# Editing a nanobody against a Chloroflexota glycogen-binding domain protein

The starting design was a nanobody (VHH) that lay across an acidic, partly aromatic face of its target, using all three CDRs and some framework. The target was an AMP-activated protein kinase glycogen-binding domain-containing protein from Chloroflexota. All structures and outcomes here are computed predictions, untested by experiment.

Target sequence: MISGTITESDETDEDWKSQTYVVEVREGFQYFFDLTALDGDVVGVWSPDLGDYIIEVSPSVTTRSVPYVFSEGGKQELFIQSPAPHVPSPFTFKIWSPR

Starting design: QVQLVETGGGLVQAGGSLRLSCVASGGTSSIYNIGWFRQAPGKERDFVAGIIFRLDFTYYQDSVKGRFTISRDNAKNTVYLQMNSLKPEDTAVYYCKANLLSTLSSGDSSKVWGRGTLVTVSS

Backbone model:
Amino acid sequence: MISGTITESDETDEDWKSQTYVVEVREGFQYFFDLTALDGDVVGVWSPDLGDYIIEVSPSVTTRSVPYVFSEGGKQELFIQSPAPHVPSPFTFKIWSPR
Amino acid sequence: QVQLVETGGGLVQAGGSLRLSCVASGGTSSIYNIGWFRQAPGKERDFVAGIIFRLDFTYYQDSVKGRFTISRDNAKNTVYLQMNSLKPEDTAVYYCKANLLSTLSSGDSSKVWGRGTLVTVSS
């Protein structure tokens, strides 16, 4: 489980802040993505594998868990993002498999 | 192929109001969010307000909260910035910017900018 905070130092441009995480995954395995925005901010995990957010939370739904299967195994980049100026945006993030 | 055009800029007295429009065309279903930015001469470009379409979520820079309102009209593919209680420090060229969903992670290629519209607030 990862606890983190998106801050001003994570700026990718003027309207979005992003942190990059690398995870090792197995092709064909179903993982679960658990995401909680601790202050109820908008936080999302964007994946190049999907070309979209795998999971997003917002003030109306501050915690979620969604299943996901990666198209390729190996190292996968995940971008945990929040819109400025809603930083600092503390979150918890977990990717797991029931194996 | 997404294009953005800003309109509604002009000269206004302090305390006055203006409404800016950002009209989107070409592949608009790929847009994740639209933001308004402004740049005064010799200054860095500053974020003003934004809207995330999928979440119907609006967010504002502190200096404009309570004075500016961002909204959208999906039928016209238009995002508005209603600017009230304008001050001379609001004088700038205002730009709208779109982030596209499939390349949102990073990089300038995911971003589309309008050409800008000038707002001048006189004292």

Numbering is sequential along each chain and follows no antibody scheme. The binder's CDR1 rested on target W16, Y53 and E56, while CDR2 covered target V42 and P83 and paired with target D52 and E56. CDR3 reached target W46 and, together with the framework, met the target's acidic stretch of D13, E14 and D15. Each trial edited the best design so far, called the reference, and was compared with it.

## 1. N33R

N33, in the binder's CDR1, rested against target W16. With arginine there, the design was predicted to bind better and became the reference. R33 kept that contact and formed salt bridges with target D13 and D15, so its reach and positive charge probably both helped.

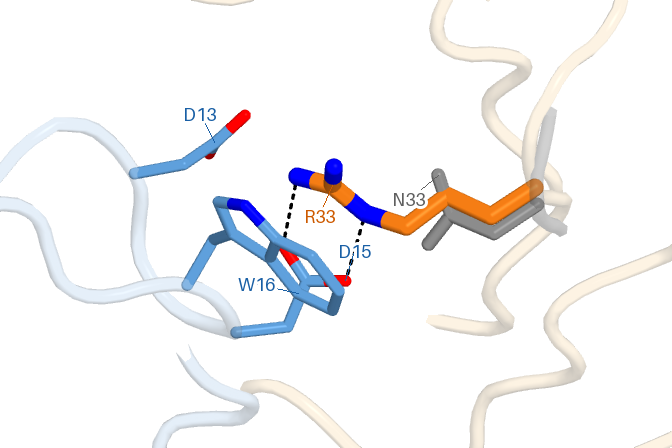
N33R beside target D13, D15 and W16, with the old side chain gray, the new one orange and target residues blue. Only one of the repeated predictions is pictured each time, with dashes for its possible hydrogen bonds; the discussion ignores those that don't recur across predictions.

## 2. Y32I/F57I/Y59L/S105D

Binder Y32 touched target W16, Y53 and E56. In CDR2, F57 and Y59 covered a patch including target V42, W16 and P83, while CDR3's S105 grazed target F79. The variant was predicted to bind far worse. It could not be placed reliably, and although lost aromatic surface is a plausible cause, no edit was isolated.

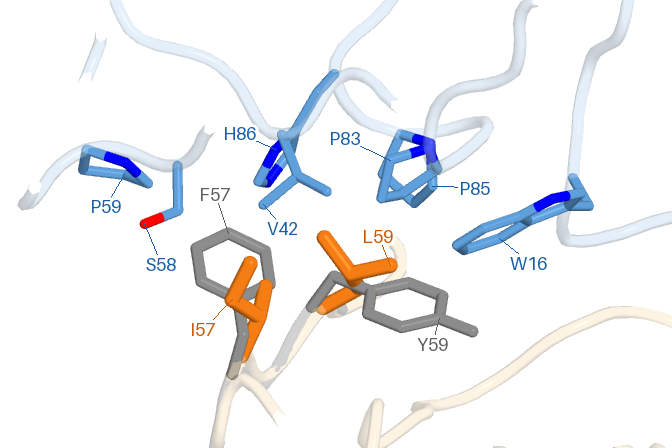
Y59L and F57I, laid onto the reference pose, near target W16, V42, P59 and P83.

## 3. G107R

G107, in CDR3, had no lasting contact with the target. Arginine left predicted binding about the same and was not kept. It formed a salt bridge with target E77, which may have repaid little more than the cost of shedding water.

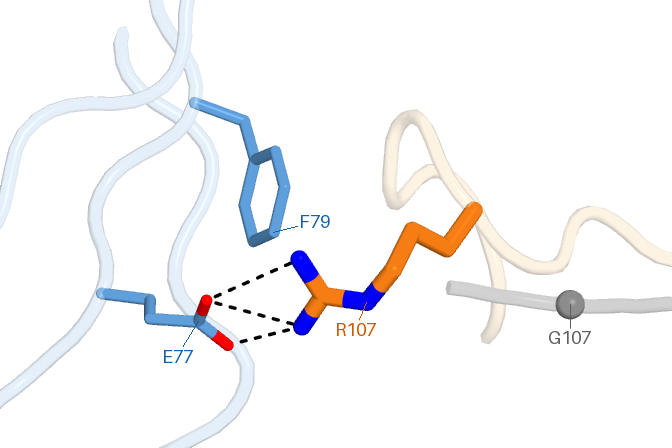
G107R near target E77 and F79, with the reference laid onto the new pose.

## 4. L101P

L101, also in CDR3, lay against target D52. The proline variant was predicted to bind about as well, and the reference stood. P101 only brushed target G51 and D52, suggesting that leucine's bulk contributed little.

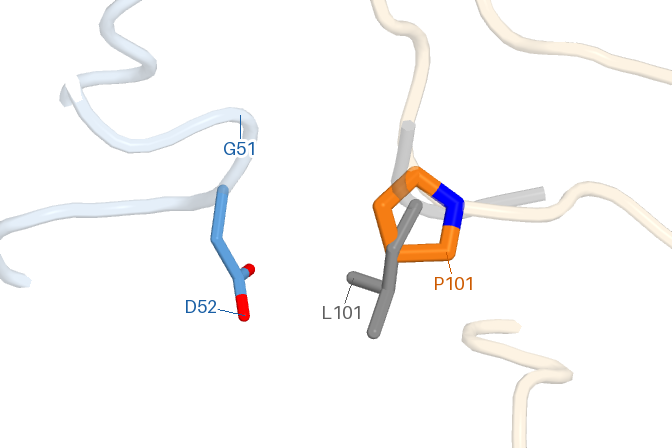
L101P beside target G51 and D52.

## 5. R33T/I52R/L101N/G107S

Binder R33 paired with target D13 and D15 and, like CDR2's I52, touched target W16. Binder L101 met target D52, and G107 had no steady partner. Predicted binding was far worse, and no dependable pose emerged. Lost salt bridges or a charge crowded against the tryptophan could have been responsible.

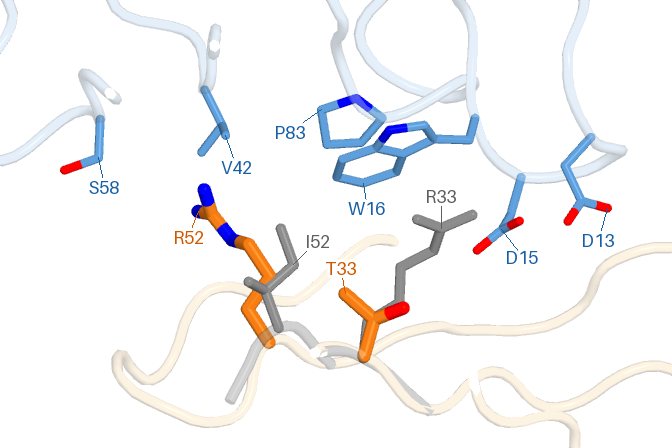
I52R and R33T, laid onto the reference pose, near target D13, D15, W16 and V42.

## 6. D108G

The binder's D108, in CDR3, made no persistent contact. Removing its side chain left predicted binding essentially unchanged, and the edit was dropped. Glycine found no partner either, as fits a position then outside the interface.

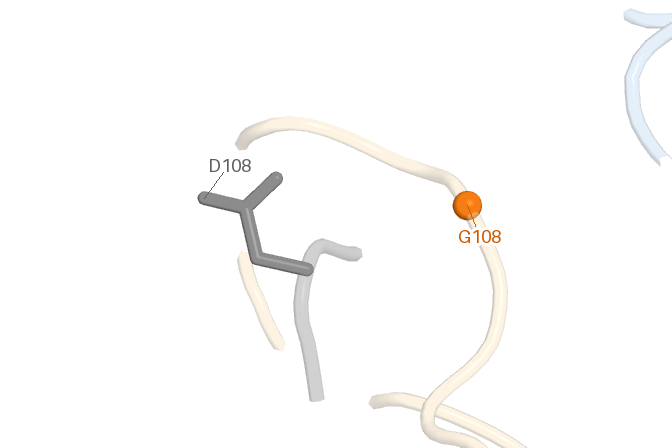
D108G, with the reference laid onto the new pose and no target residue near enough to draw.

## 7. Y32S/R33Q/L101V/L104A

Binder Y32 and R33 both touched target W16 and bonded to target acids, while binder L101 met target D52 and L104 skimmed target W46. This combination was predicted to bind far worse. Its placement was uncertain. Weakened CDR1 contacts may have mattered, but cannot be separated from the CDR3 edits.

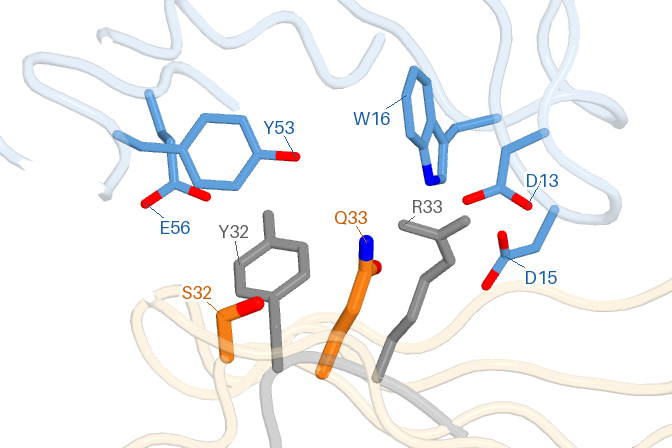
R33Q and Y32S near target D13, D15, W16, Y53 and E56.

## 8. I52T/N99L/S102T/T103P

Binder I52 leaned on target W16. In CDR3, N99 hydrogen-bonded to target D13, and S102 and T103 lightly touched target W46. The design was predicted to bind far worse. T52 still met the tryptophan, L99 had no steady contact, and T102 and P103 grazed target G51. Reduced hydrophobic contact or an altered loop shape could have contributed.

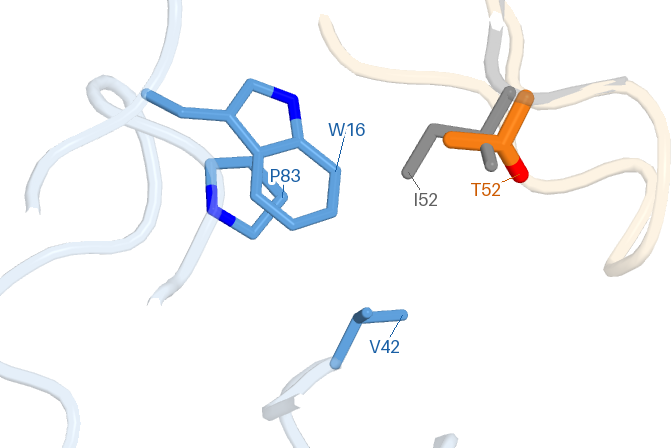
I52T near target W16, V42 and P83.

## 9. F57H

The ring of binder F57 sat against target V42, P59 and H86. Histidine was predicted to bind comparably and was not adopted. It preserved those contacts and added a hydrogen bond to target H86, suggesting that either flat ring could fill the site.

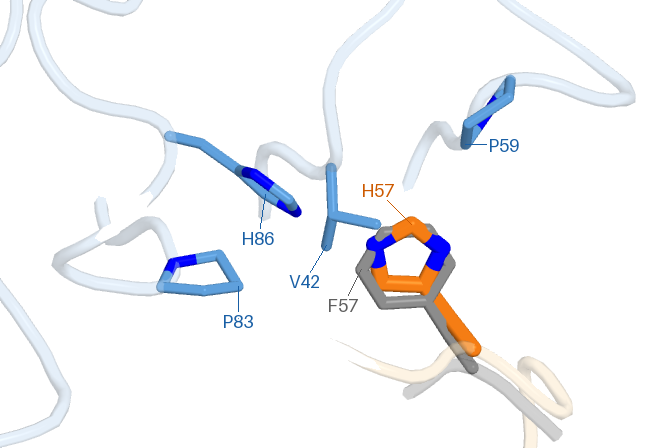
F57H among target V42, P59, P83 and H86.

## 10. Y32W/R54M/L55N/K97N

Binder R54 formed salt bridges with target D52 and E56, as binder K97 did with target D13 and D15. Binder Y32 touched target W16, Y53 and E56, and binder L55 touched target V42 and E56. The variant was predicted to bind far worse and had no trustworthy pose. Removing positive charges from an interface with so many acids is a likely, though unisolated, cause.

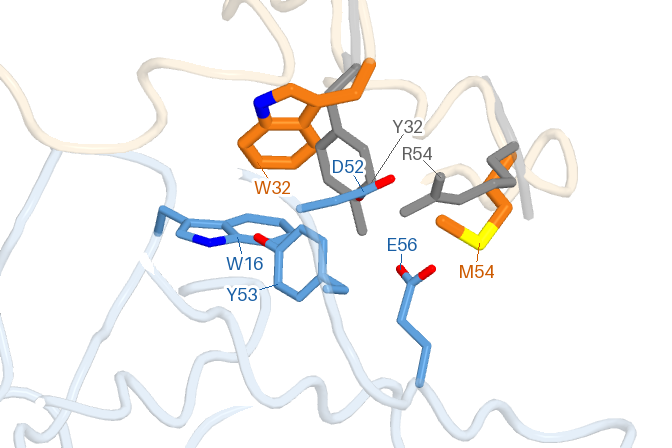
Y32W and R54M, laid onto the reference pose, near target W16, D52, Y53 and E56.

## 11. R33S

Binder R33 spanned target D13, D15 and W16. With serine, the design was predicted to bind worse. The salt bridges disappeared and S33 scarcely reached the tryptophan, supporting the value of a long, basic side chain here.

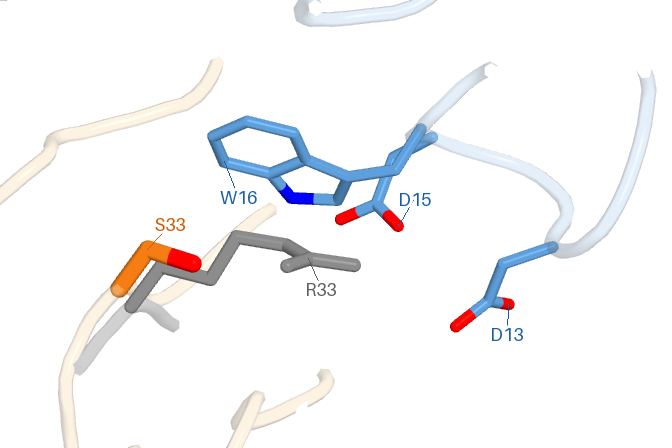
R33S beside target D13, D15 and W16.

## 12. R54K

R54, in CDR2, bridged target D52 and E56. Although lysine kept the charge, it was predicted to bind far worse. K54 paired only with target E56, and neighbouring binder L55 lost contact with that residue. Arginine's broad guanidinium group apparently spanned the acids in a way that an amine could not.

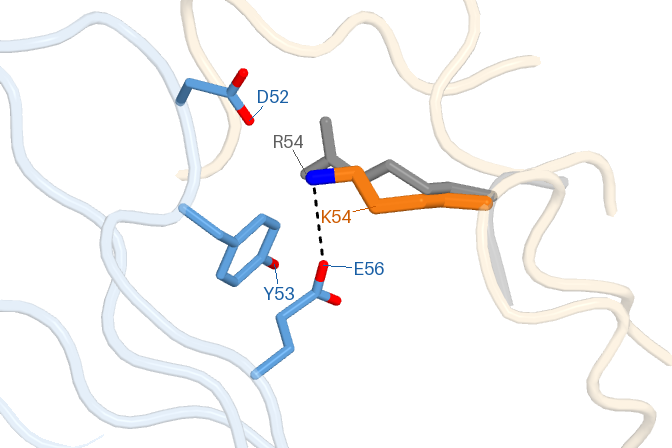
R54K beside target D52, Y53 and E56.

## 13. Y32E

Binder Y32 lay against target W16 and Y53 and hydrogen-bonded to target E56. Glutamate made predicted binding worse. E32 still touched target Y53 but brought its negative charge close to target E56, probably causing repulsion.

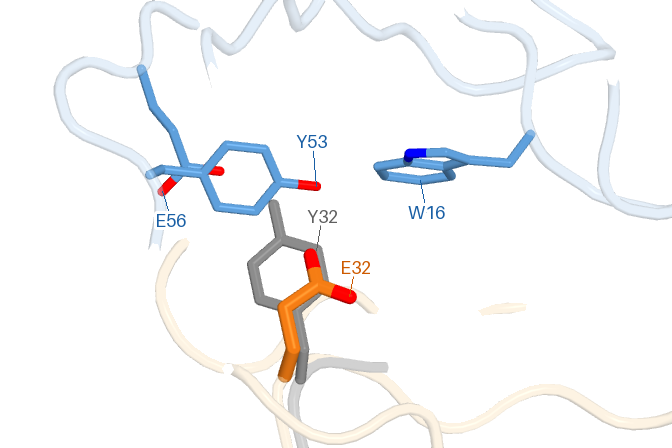
Y32E beside target W16, Y53 and E56.

## 14. R54H

Histidine replaced binder R54, the partner of target D52 and E56. This design was predicted to bind far worse. A hydrogen bond to target E56 remained in place of the salt bridges. Shorter and mostly neutral, histidine missed target D52 as lysine had, suggesting that engaging both acids mattered.

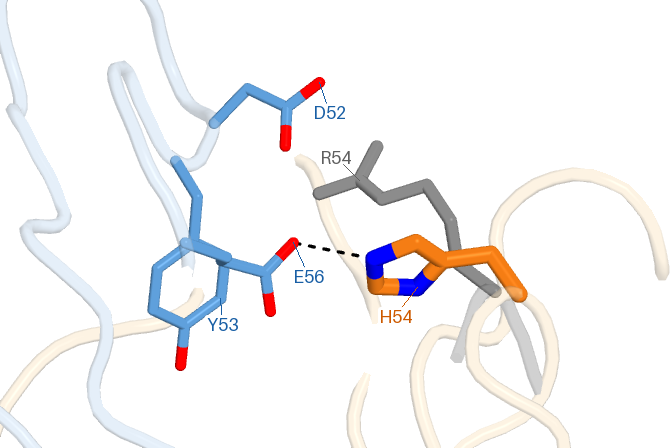
R54H beside target D52, Y53 and E56.

## 15. Y32D

Aspartate took the place of binder Y32 next to target W16, Y53 and E56. Predicted binding became far worse. D32 hardly reached target Y53, while binder R33 exchanged its salt bridges for a hydrogen bond to that tyrosine. A short acid probably offered too little packing and an unwelcome charge.

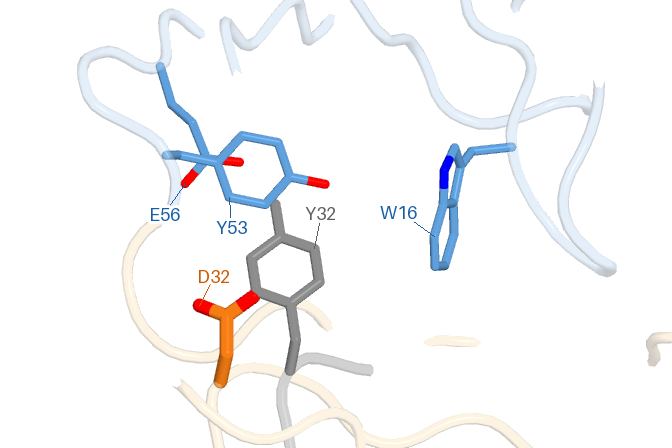
Y32D beside target W16, Y53 and E56.

## 16. Y32L

Leucine replaced binder Y32, whose ring met target W16 and Y53 and which hydrogen-bonded to target E56. The variant was predicted to bind better and became the reference, carrying Y32L/N33R. L32 nestled against target W46 and Y53. Binder R33 gained a hydrogen bond to target Y53 and lost its salt bridge to target D15. Nonpolar packing on the aromatic rings seems to have outweighed the polar contacts given up.

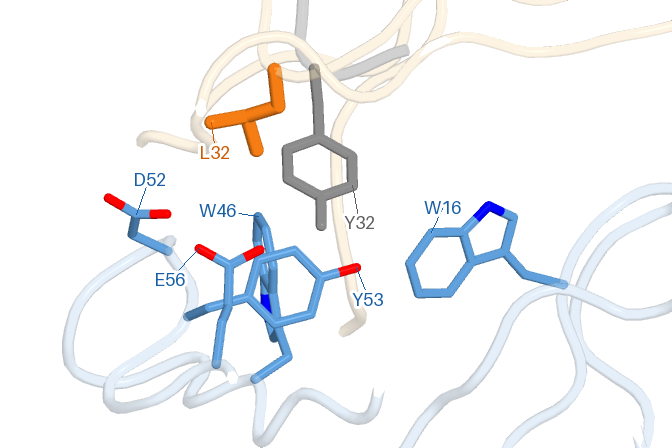
Y32L among target W16, W46, D52, Y53 and E56.

## 17. R33K/L55E/S102G/S106L

Binder R33 now touched target W16 and Y53, and binder L55 covered target V42 and S58. In CDR3, S102 met target W46 and G51, and S106 brushed target P48. The edited design was predicted to bind far worse, with no reliable placement. Adding an acid near target V42 is one possible cause among several.

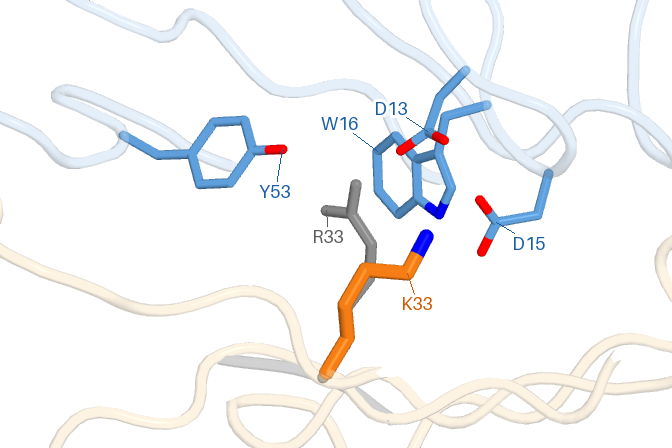
R33K, laid onto the reference pose, near target D13, D15, W16 and Y53.

## 18. D108E

In this reference, binder D108 touched target W46 and hydrogen-bonded to target Q81. Glutamate made no appreciable difference to predicted binding and was not retained. E108 only grazed target T12 and W46, implying that aspartate's contacts were dispensable.

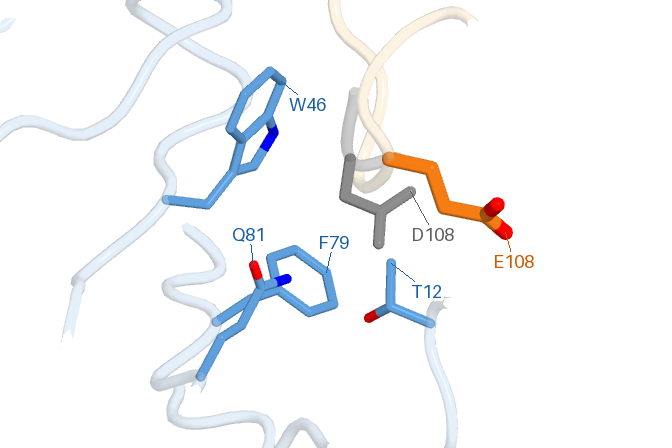
D108E near target T12, W46, F79 and Q81.

## 19. L101P/S102T/G107R/D108G

In CDR3, L101 touched target D52, and S102, G107 and D108 all contacted target W46. S102 also bonded to the backbone of target G51, and D108 to target Q81. The combination was predicted to bind better and became the reference.

P101 stayed against target D52, T102 kept the backbone bond, and G108 skimmed target W46. R107 formed a salt bridge with target E11 and lay on target F79, while the backbone of binder S106 bonded to target W46. L101P, G107R and D108G had each been neutral in the previous reference, so the gain may reflect cooperation within the loop, S102T or the presence of L32.

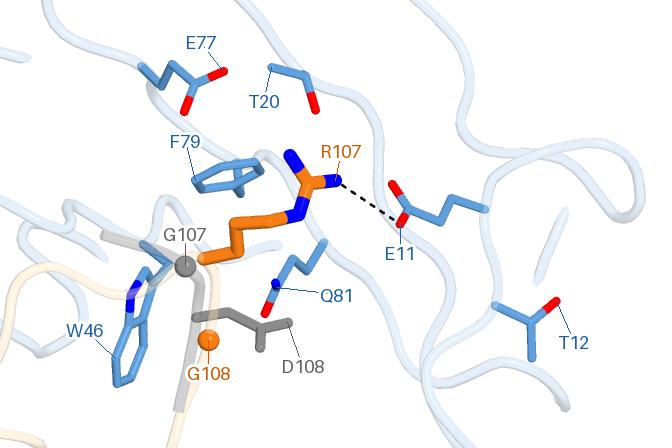
G107R and D108G near target E11, W46, E77, F79 and Q81.

## The final design

The best design carried Y32L/N33R/L101P/S102T/G107R/D108G. It was predicted to bind far better than the start, and its interface was modelled with confidence.

Final sequence: QVQLVETGGGLVQAGGSLRLSCVASGGTSSILRIGWFRQAPGKERDFVAGIIFRLDFTYYQDSVKGRFTISRDNAKNTVYLQMNSLKPEDTAVYYCKANLPTTLSSRGSSKVWGRGTLVTVSS

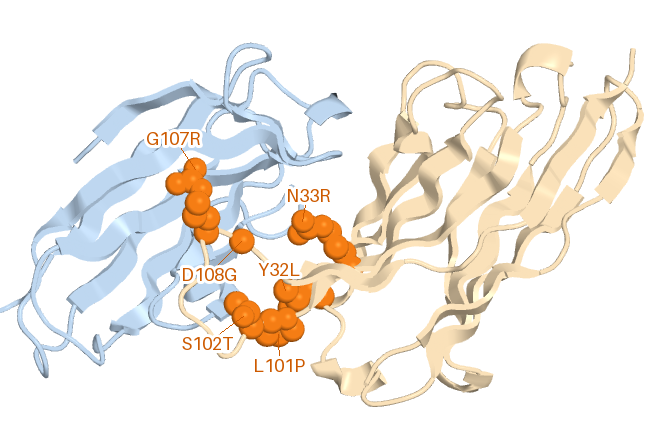
The final complex, with the target pale blue, the binder pale orange and side chains that differ from the start as orange spheres.

## What this target wants from a binder

The predictions favored basic side chains facing the target's acids and nonpolar ones against its aromatic rings. The clearest preference was for arginine at binder position 54, spanning target D52 and E56, where neither lysine nor histidine sufficed. At binder position 33, beside target W16, arginine was preferred to asparagine or serine, although its initial salt bridges did not persist. Binder position 32 favored leucine against target W46 and Y53.

Binder I52, L55, F57 and Y59 covered the patch around target W16 and V42, and binder K97 and K111 faced the target's D13–D15 stretch. Of these, only position 57 was edited alone, and it accepted histidine. CDR3 positions 101, 107 and 108 tolerated single edits, and the loop improved only when several came together. The predictions argued against acids at binder position 32, a small residue at 33, losing R54, and removing several aromatic or basic contacts at once.